A tryptophan on a loop of a YfbU family protein from Bradyrhizobium marks the site for this nanobody, a surface of loops and helices with both aromatic and charged side chains.

Target: MNLSLFERVSLANQFRIRAKLEADDHLVQFAEILERGYVTLYGRVFEWIYDETPDAIGKEVQDIFDMYRALDRAYEAGAKPPADAFHPRFDGFDGNNDRHFGIAGFLIDDLGLWAELKGRPRNSHSMTTLGTYREMLKVWNDLDRPFPLTQDHVNKIAIGPKKS

Starting nanobody: QVQLQESGGGLEQAGDSLRLSCAASGLTFSTSIMGWFRQAPGKEREFVAYIGPSFGSTYYTNSVKGRFTISRDNAKNTVYLQMNSLKPEDTAVYYCARISKYGRPDNSSYVDYWGQGTQVTVSS

Predicted structure:
Amino acid sequence: MNLSLFERVSLANQFRIRAKLEADDHLVQFAEILERGYVTLYGRVFEWIYDETPDAIGKEVQDIFDMYRALDRAYEAGAKPPADAFHPRFDGFDGNNDRHFGIAGFLIDDLGLWAELKGRPRNSHSMTTLGTYREMLKVWNDLDRPFPLTQDHVNKIAIGPKKS
Amino acid sequence: QVQLQESGGGLEQAGDSLRLSCAASGLTFSTSIMGWFRQAPGKEREFVAYIGPSFGSTYYTNSVKGRFTISRDNAKNTVYLQMNSLKPEDTAVYYCARISKYGRPDNSSYVDYWGQGTQVTVSS
């Protein structure tokens, strides 16, 4: 990781200010690492700064949530999911392997969006769900994203698990 | 199959110390964010501490900062919570957690796997 002199000074000053406000000596150590340019130790300062979630992943989460909103509203209006649908309702993302997991939780819990999903599972653990959501979303897209959904739409979308 | 097994809970007097252990299996421990949460009767499960995989960076909830220390031993696949200067308000079931790398470590919604819990009771 390369930091400019301005970045190093700015961050070091912020850590020293925070150290006084929080009474936390570890923040003084972070400031020292940056002031002295101990590049090998920069990872300690930035351990909790995550890589950006790609825009496409965030958009895909929102599309999947909109699809489940459409499905859930059809169920409320009397539509029935097919008995062989794998994920007729939202069943979460894999907290181990899906980048979707973090931003999905933030959208629901922190921003209060798609609040109807709050009672649904968030973590699918070892169960793979994302591939099924993508196939279902492809069907909804191919139908030109109808809303509200008819029973025929629900039957097509909810079966969207595919073929490999 | 992932398993997290807590141990070391018990009944203590205020001011005493207690060390909790959590043995992990079925996961890659050395790359895992590990943490402790607790749940007092009638309350929601709350964040206590977490520890990073690469550099062992730690964070604590304010009410335990300076009293509790989280640590890890990657050779034993074990995370510890050393609890000093115990208070009656520390009484809770303590849960070991493996936390998703794609979420917030201080929020229970981003926990991948929970332990079964161990009871800590602190009498005044």

Numbering runs sequentially along each chain, without an antibody scheme. All structures and effects here come from computer prediction, and none is measured.

Initially, the nanobody's CDR1 and CDR2 loops meet that tryptophan, target Trp48, and its neighbour Glu47, while CDR3 reaches from target Gly95 to His125. Every substitution is in the nanobody, and each variant is built on and compared with the best design so far.

## Positions 55, 59 and 101

Q: CDR2's Phe55 rests on target Gly43, Arg44 and Glu47, Tyr59 has no steady contact, and CDR3's Lys101 grazes target Tyr50 and Asn96. If we make Phe55Tyr, Tyr59Phe and Lys101Tyr, do we lose predicted affinity?

A: No, we are predicted to gain it, and all three carry forward. Positions 55 and 59 behave as before. Tyr101 lies against target Tyr50, and its backbone hydrogen-bonds to target Tyr50, Gly95 and Asn96. That closer fit probably helps, though its effect isn't isolated.

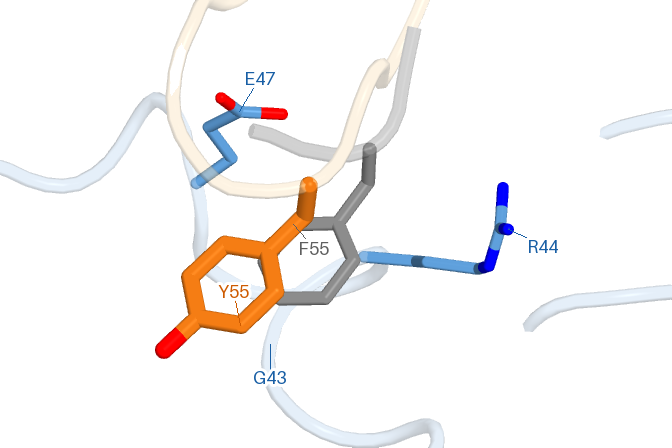
Phe55Tyr beside target Gly43, Arg44 and Glu47, with the old side chain gray, the new one orange and target residues blue. Dashes in these pictures mark polar contacts in a single prediction; the text goes by what most predictions agree on, which may be fewer bonds.

## Positions 33, 102 and 110

Q: CDR1's Ile33 touches target Trp48. In CDR3, Tyr102 lies along target Asn96 to Arg99, while Tyr110 contacts target Phe101 and Gly105 and hydrogen-bonds to Asp109. Are Ile33Lys, Tyr102Lys and Tyr110His predicted to be favourable or unfavourable for binding?

A: Strongly unfavourable, with no reliable docked structure. Trading broad nonpolar surfaces for charged or smaller polar groups plausibly undermines packing.

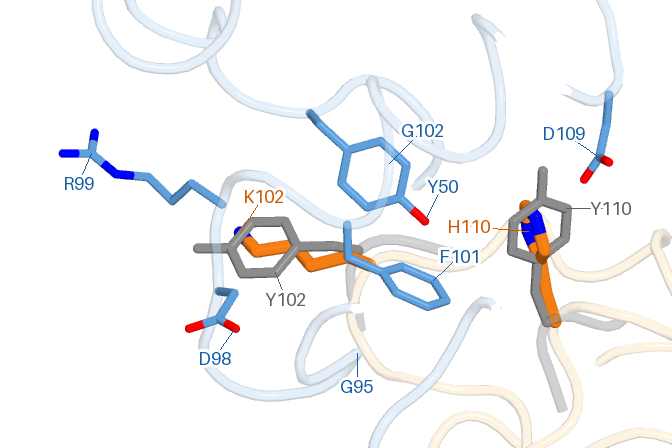
Tyr102Lys and Tyr110His near target Asp98, Arg99, Phe101 and Asp109.

## Positions 33, 50 and 55

Q: The nanobody's Ile33 and Tyr50 both touch target Trp48, and Tyr55 covers target Gly43, Arg44 and Glu47. Assume Ile33Asn, Tyr50Phe and Tyr55Phe are introduced. Is binding predicted to drop?

A: Yes, sharply. Both phenylalanines keep their packing, but Asn33 only brushes Trp48. Nanobody Tyr101 also loses target Tyr50, and Asp112 loses its bond to target Asn123. Polar asparagine may be a poor partner for the tryptophan ring.

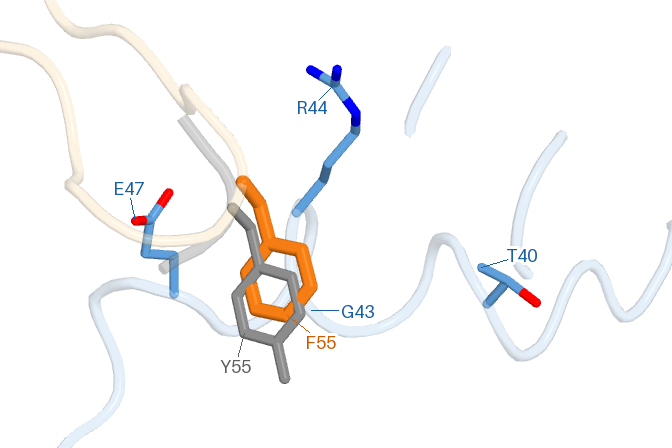
Tyr55Phe with target Thr40, Gly43, Arg44 and Glu47.

## Positions 33, 55 and 110

Q: Ile33 meets target Trp48, Tyr55 target Gly43, Arg44 and Glu47, and Tyr110 target Phe101, Gly105 and Asp109. Would Ile33Pro, Tyr55Phe and Tyr110Ile be expected to disrupt binding?

A: Yes, severely, and the model cannot place the nanobody with confidence. Proline may distort CDR1, and isoleucine has neither the ring nor the hydroxyl of Tyr110.

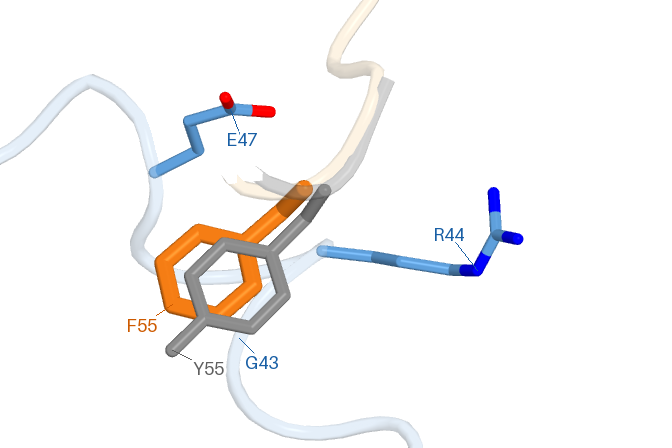
Tyr55Phe overlaid on the earlier design's pose, near target Gly43, Arg44 and Glu47.

## Positions 52, 55 and 110

Q: CDR2's Gly52 skims target Glu47 and Trp48, Tyr55 also meets Glu47, and Tyr110 sits on target Phe101. Is the Gly52Asp, Tyr55Asp and Tyr110Trp variant a predicted gain, loss or neutral change for binding?

A: A large loss, without a dependable pose. The aspartates would put negative charge beside Glu47, likely repelling it, and tryptophan may be too bulky at 110.

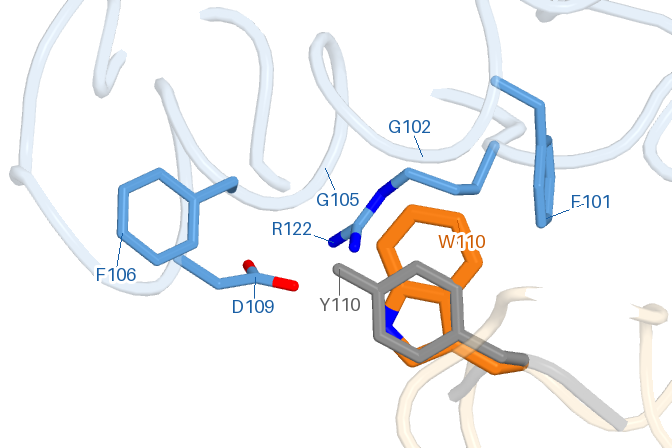
Tyr110Trp overlaid on the earlier design's pose, near target Phe101, Gly105 and Asp109.

## Positions 55 and 110

Q: Tyr55 lies over target Gly43 and Arg44, and Tyr110 over target Phe101 and Gly105. If we make Tyr55His and Tyr110Ala, do we lose predicted affinity?

A: Yes, it falls steeply, and no convincing complex emerges. Alanine removes a whole ring and histidine is smaller than tyrosine, so both patches probably lose cover.

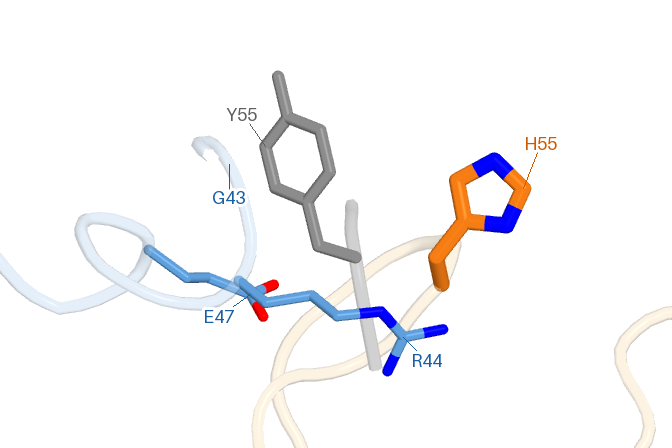
Tyr55His overlaid on the earlier design's pose, beside target Gly43, Arg44 and Glu47.

## Positions 110 and 112

Q: Tyr110 hydrogen-bonds to target Asp109, and CDR3's Asp112 to target Asn96, Asn123 and His125. Do Tyr110Met and Asp112His look favourable or unfavourable for predicted binding?

A: Very unfavourable, and the binding mode is unresolved. Methionine cannot replace the hydroxyl, and histidine probably fits poorly where a compact carboxylate accepts hydrogen bonds.

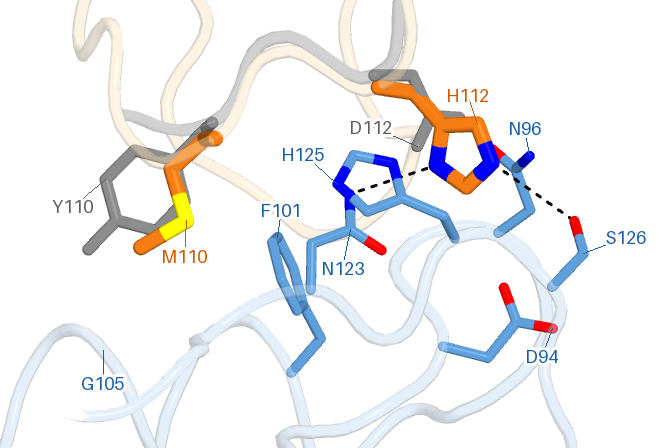
Asp112His and Tyr110Met near target Asn96, Phe101, Asn123 and His125.

## Positions 101 and 104

Q: Tyr101 engages target Tyr50, Gly95 and Asn96, and CDR3's Arg104 forms a salt bridge with target Asp110. Assume Tyr101Ser and Arg104Lys are introduced. Is binding predicted to drop?

A: Yes, plainly. Lys104 keeps the salt bridge, but Ser101 hardly reaches target Tyr50 and loses the backbone hydrogen bonds in this variant. That looser anchoring may be the cost, though lysine could contribute.

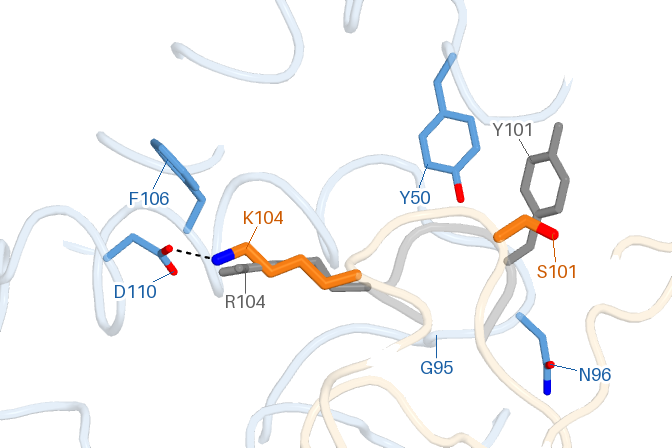
Tyr101Ser and Arg104Lys with target Tyr50, Gly95, Asn96 and Asp110.

## Positions 54, 55 and 100

Q: The backbones of Ser54 and Tyr55 bond to target Glu47. CDR3's Ser100 touches target Gly95 and Phe101 and hydrogen-bonds to Asn123. Would Ser54Asn, Tyr55Phe and Ser100Ala be expected to disrupt binding?

A: No, predicted binding looks undisturbed, and the best design so far stands. The backbone bonds and packing survive, although Ala100 gives up Asn123. These hydroxyls therefore seem dispensable, which suggests Tyr55Phe was not the main problem in the earlier combinations.

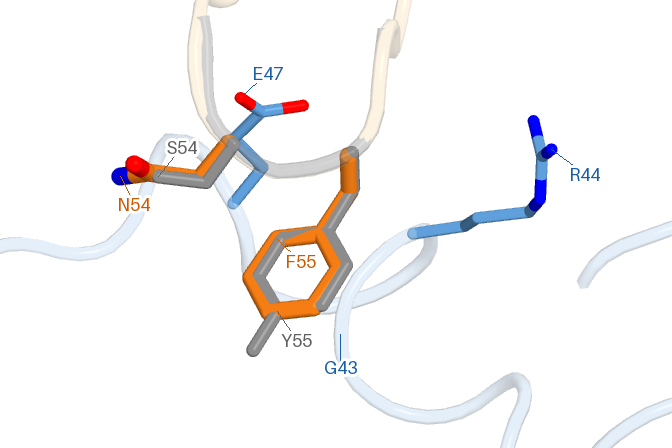
Tyr55Phe and Ser54Asn beside target Gly43, Arg44 and Glu47.

## Positions 56 and 112

Q: Gly56's backbone bonds to target Glu47, and Asp112 ties into target Asn96, Asn123 and His125. Is Gly56Thr with Asp112Tyr a predicted gain, loss or neutral change for binding?

A: A heavy loss, leaving no trustworthy pose. Branched threonine may strain the CDR2 turn, while tyrosine may crowd the polar cluster around 112.

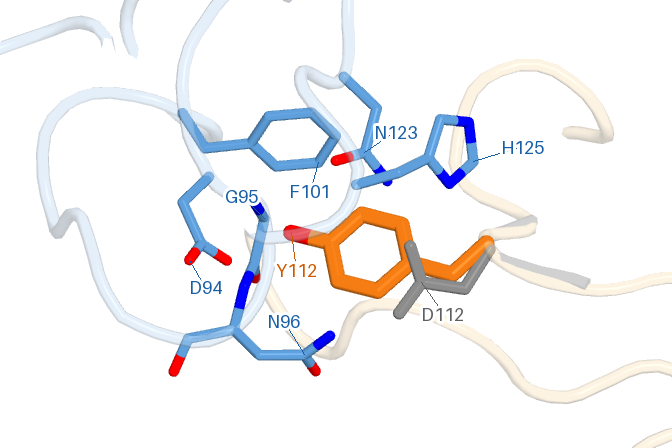
Asp112Tyr overlaid on the earlier design's pose, near target Asn96, Asn123 and His125.

## Positions 101 and 104 again

Q: Tyr101 rests on target Tyr50, and Arg104 pairs with target Asp110. If we make Tyr101Asn and Arg104Ser, do we lose predicted affinity?

A: Yes, a great deal. Asn101 only grazes target Tyr50 and Gly95, and Ser104 makes no lasting contact. The drop exceeds that of the serine and lysine pair, hinting that the salt bridge matters.

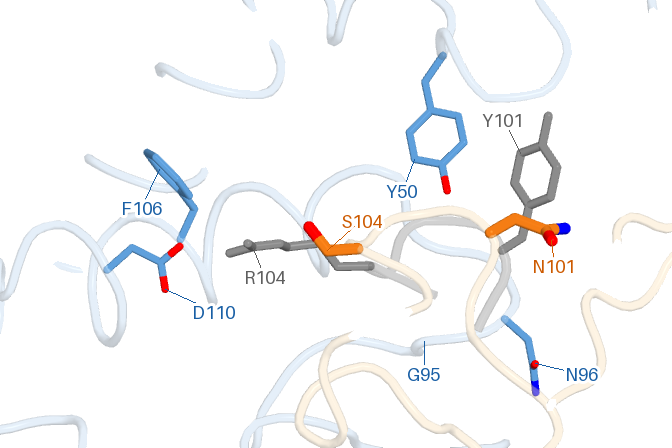
Tyr101Asn and Arg104Ser with target Tyr50, Gly95, Asn96 and Asp110.

## Positions 101, 103 and 104

Q: Gly103 lightly touches target Phe101, between Tyr101 at target Tyr50 and Arg104 at target Asp110. Are Tyr101Arg, Gly103Tyr and Arg104Tyr predicted to be favourable or unfavourable for binding?

A: Strongly unfavourable, with no credible docking. Tyrosine at 104 cannot form a salt bridge, and a ring replacing glycine may reshape CDR3.

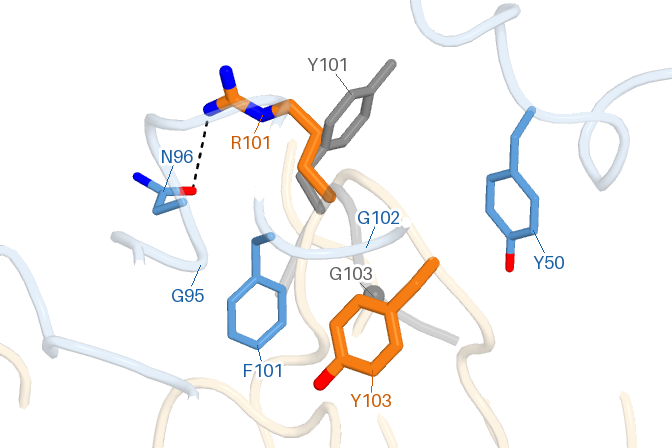
Tyr101Arg and Gly103Tyr near target Tyr50, Gly95, Asn96 and Phe101.

## Positions 53 and 101

Q: CDR2's Pro53 just reaches target Glu47, and Tyr101 bonds to target Tyr50, Gly95 and Asn96. Assume Pro53Trp and Tyr101Asp are introduced. Is binding predicted to drop?

A: Yes, by a wide margin, and the placement becomes uncertain. Losing proline may loosen CDR2, or burying aspartate's charge may be costly. There are no contacts to settle which.

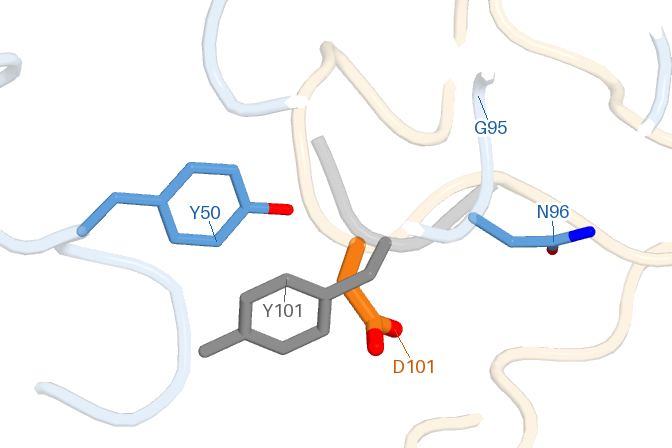
Tyr101Asp near target Tyr50, Gly95 and Asn96.

## Positions 52 and 100

Q: Gly52 scarcely contacts target Glu47 and Trp48, and Ser100 meets target Gly95, Phe101 and Asn123. Would Gly52Tyr and Ser100Thr be expected to disrupt binding?

A: No, they enhance predicted binding, and both carry forward. Tyr52 presses against target Glu47, Trp48 and Tyr50 and hydrogen-bonds to the last, while the nanobody's Ile33 and Tyr50 let go of Trp48. Thr100 keeps its packing but loses the Asn123 bond. The uncharged ring filling spare room is the likelier source of the gain.

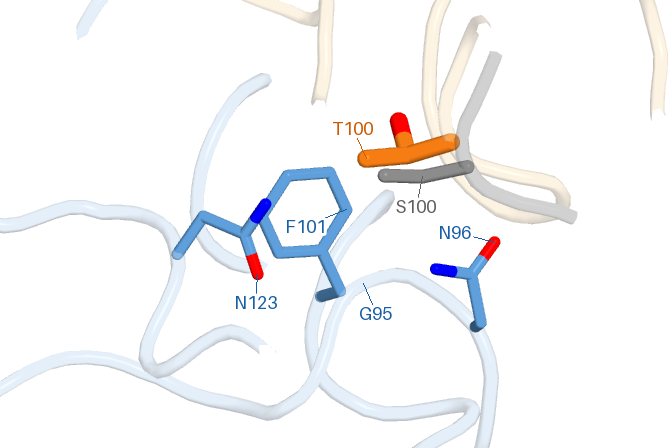
Ser100Thr with target Gly95, Asn96, Phe101 and Asn123.

## Positions 59 and 101

Q: CDR2's Phe59 now touches target Trp48, and Tyr101 still engages target Tyr50, Gly95 and Asn96. Is Phe59Trp with Tyr101Ser a predicted gain, loss or neutral change for binding?

A: Neutral, so neither is kept. Trp59 contacts target Trp48 and Phe30, and nanobody Lys65 gains a salt bridge to target Asp24. Ser101 loses target Tyr50 but this time keeps its backbone bonds to Gly95 and Asn96. Those bonds, or the added contacts, may make up for the missing ring.

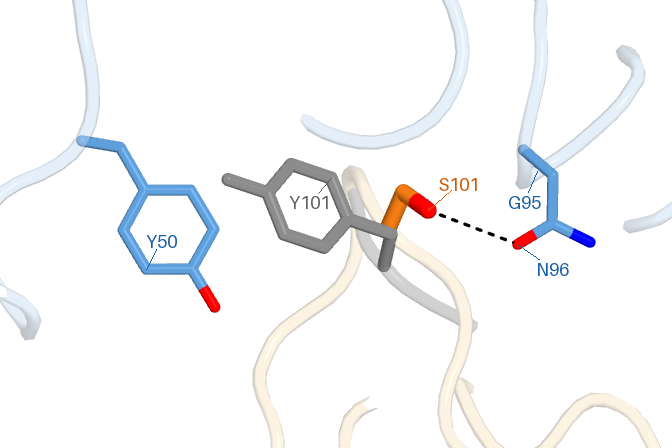
Tyr101Ser beside target Tyr50, Gly95 and Asn96.

## What this target wants

The best design overall carries Gly52Tyr, Phe55Tyr, Tyr59Phe, Ser100Thr and Lys101Tyr. Its predicted binding is far better than the start's, with moderate confidence in the interface.

Final nanobody: QVQLQESGGGLEQAGDSLRLSCAASGLTFSTSIMGWFRQAPGKEREFVAYIYPSYGSTFYTNSVKGRFTISRDNAKNTVYLQMNSLKPEDTAVYYCARITYYGRPDNSSYVDYWGQGTQVTVSS

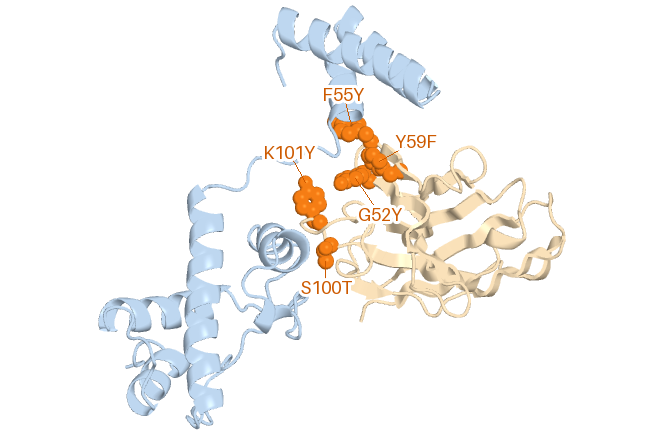
The final complex, with the target pale blue, the nanobody pale orange and side chains that differ from the start as orange spheres.

In CDR2, the predictions favour aromatic rings: tyrosine at 52 against target Trp48 and Tyr50, tyrosine or phenylalanine at 55 over Gly43 and Arg44, and phenylalanine or tryptophan at 59 on Trp48. The backbone from 54 to 57 should keep its hold on target Glu47.

In CDR3, they favour a small residue at 100 and backbone bonds from 101 to target Gly95 and Asn96, most consistently with tyrosine. They also favour keeping Tyr102 and Tyr110 around target Phe101, a positive charge at 104 for target Asp110, and Asp112 among target Asn96, Asn123 and His125.

Designs fare poorly with acids near target Glu47, larger residues at nanobody Gly56 or Gly103, or replacements for Ile33, Tyr110 or Asp112. Because substitutions always come in groups, these single-position preferences remain inferences.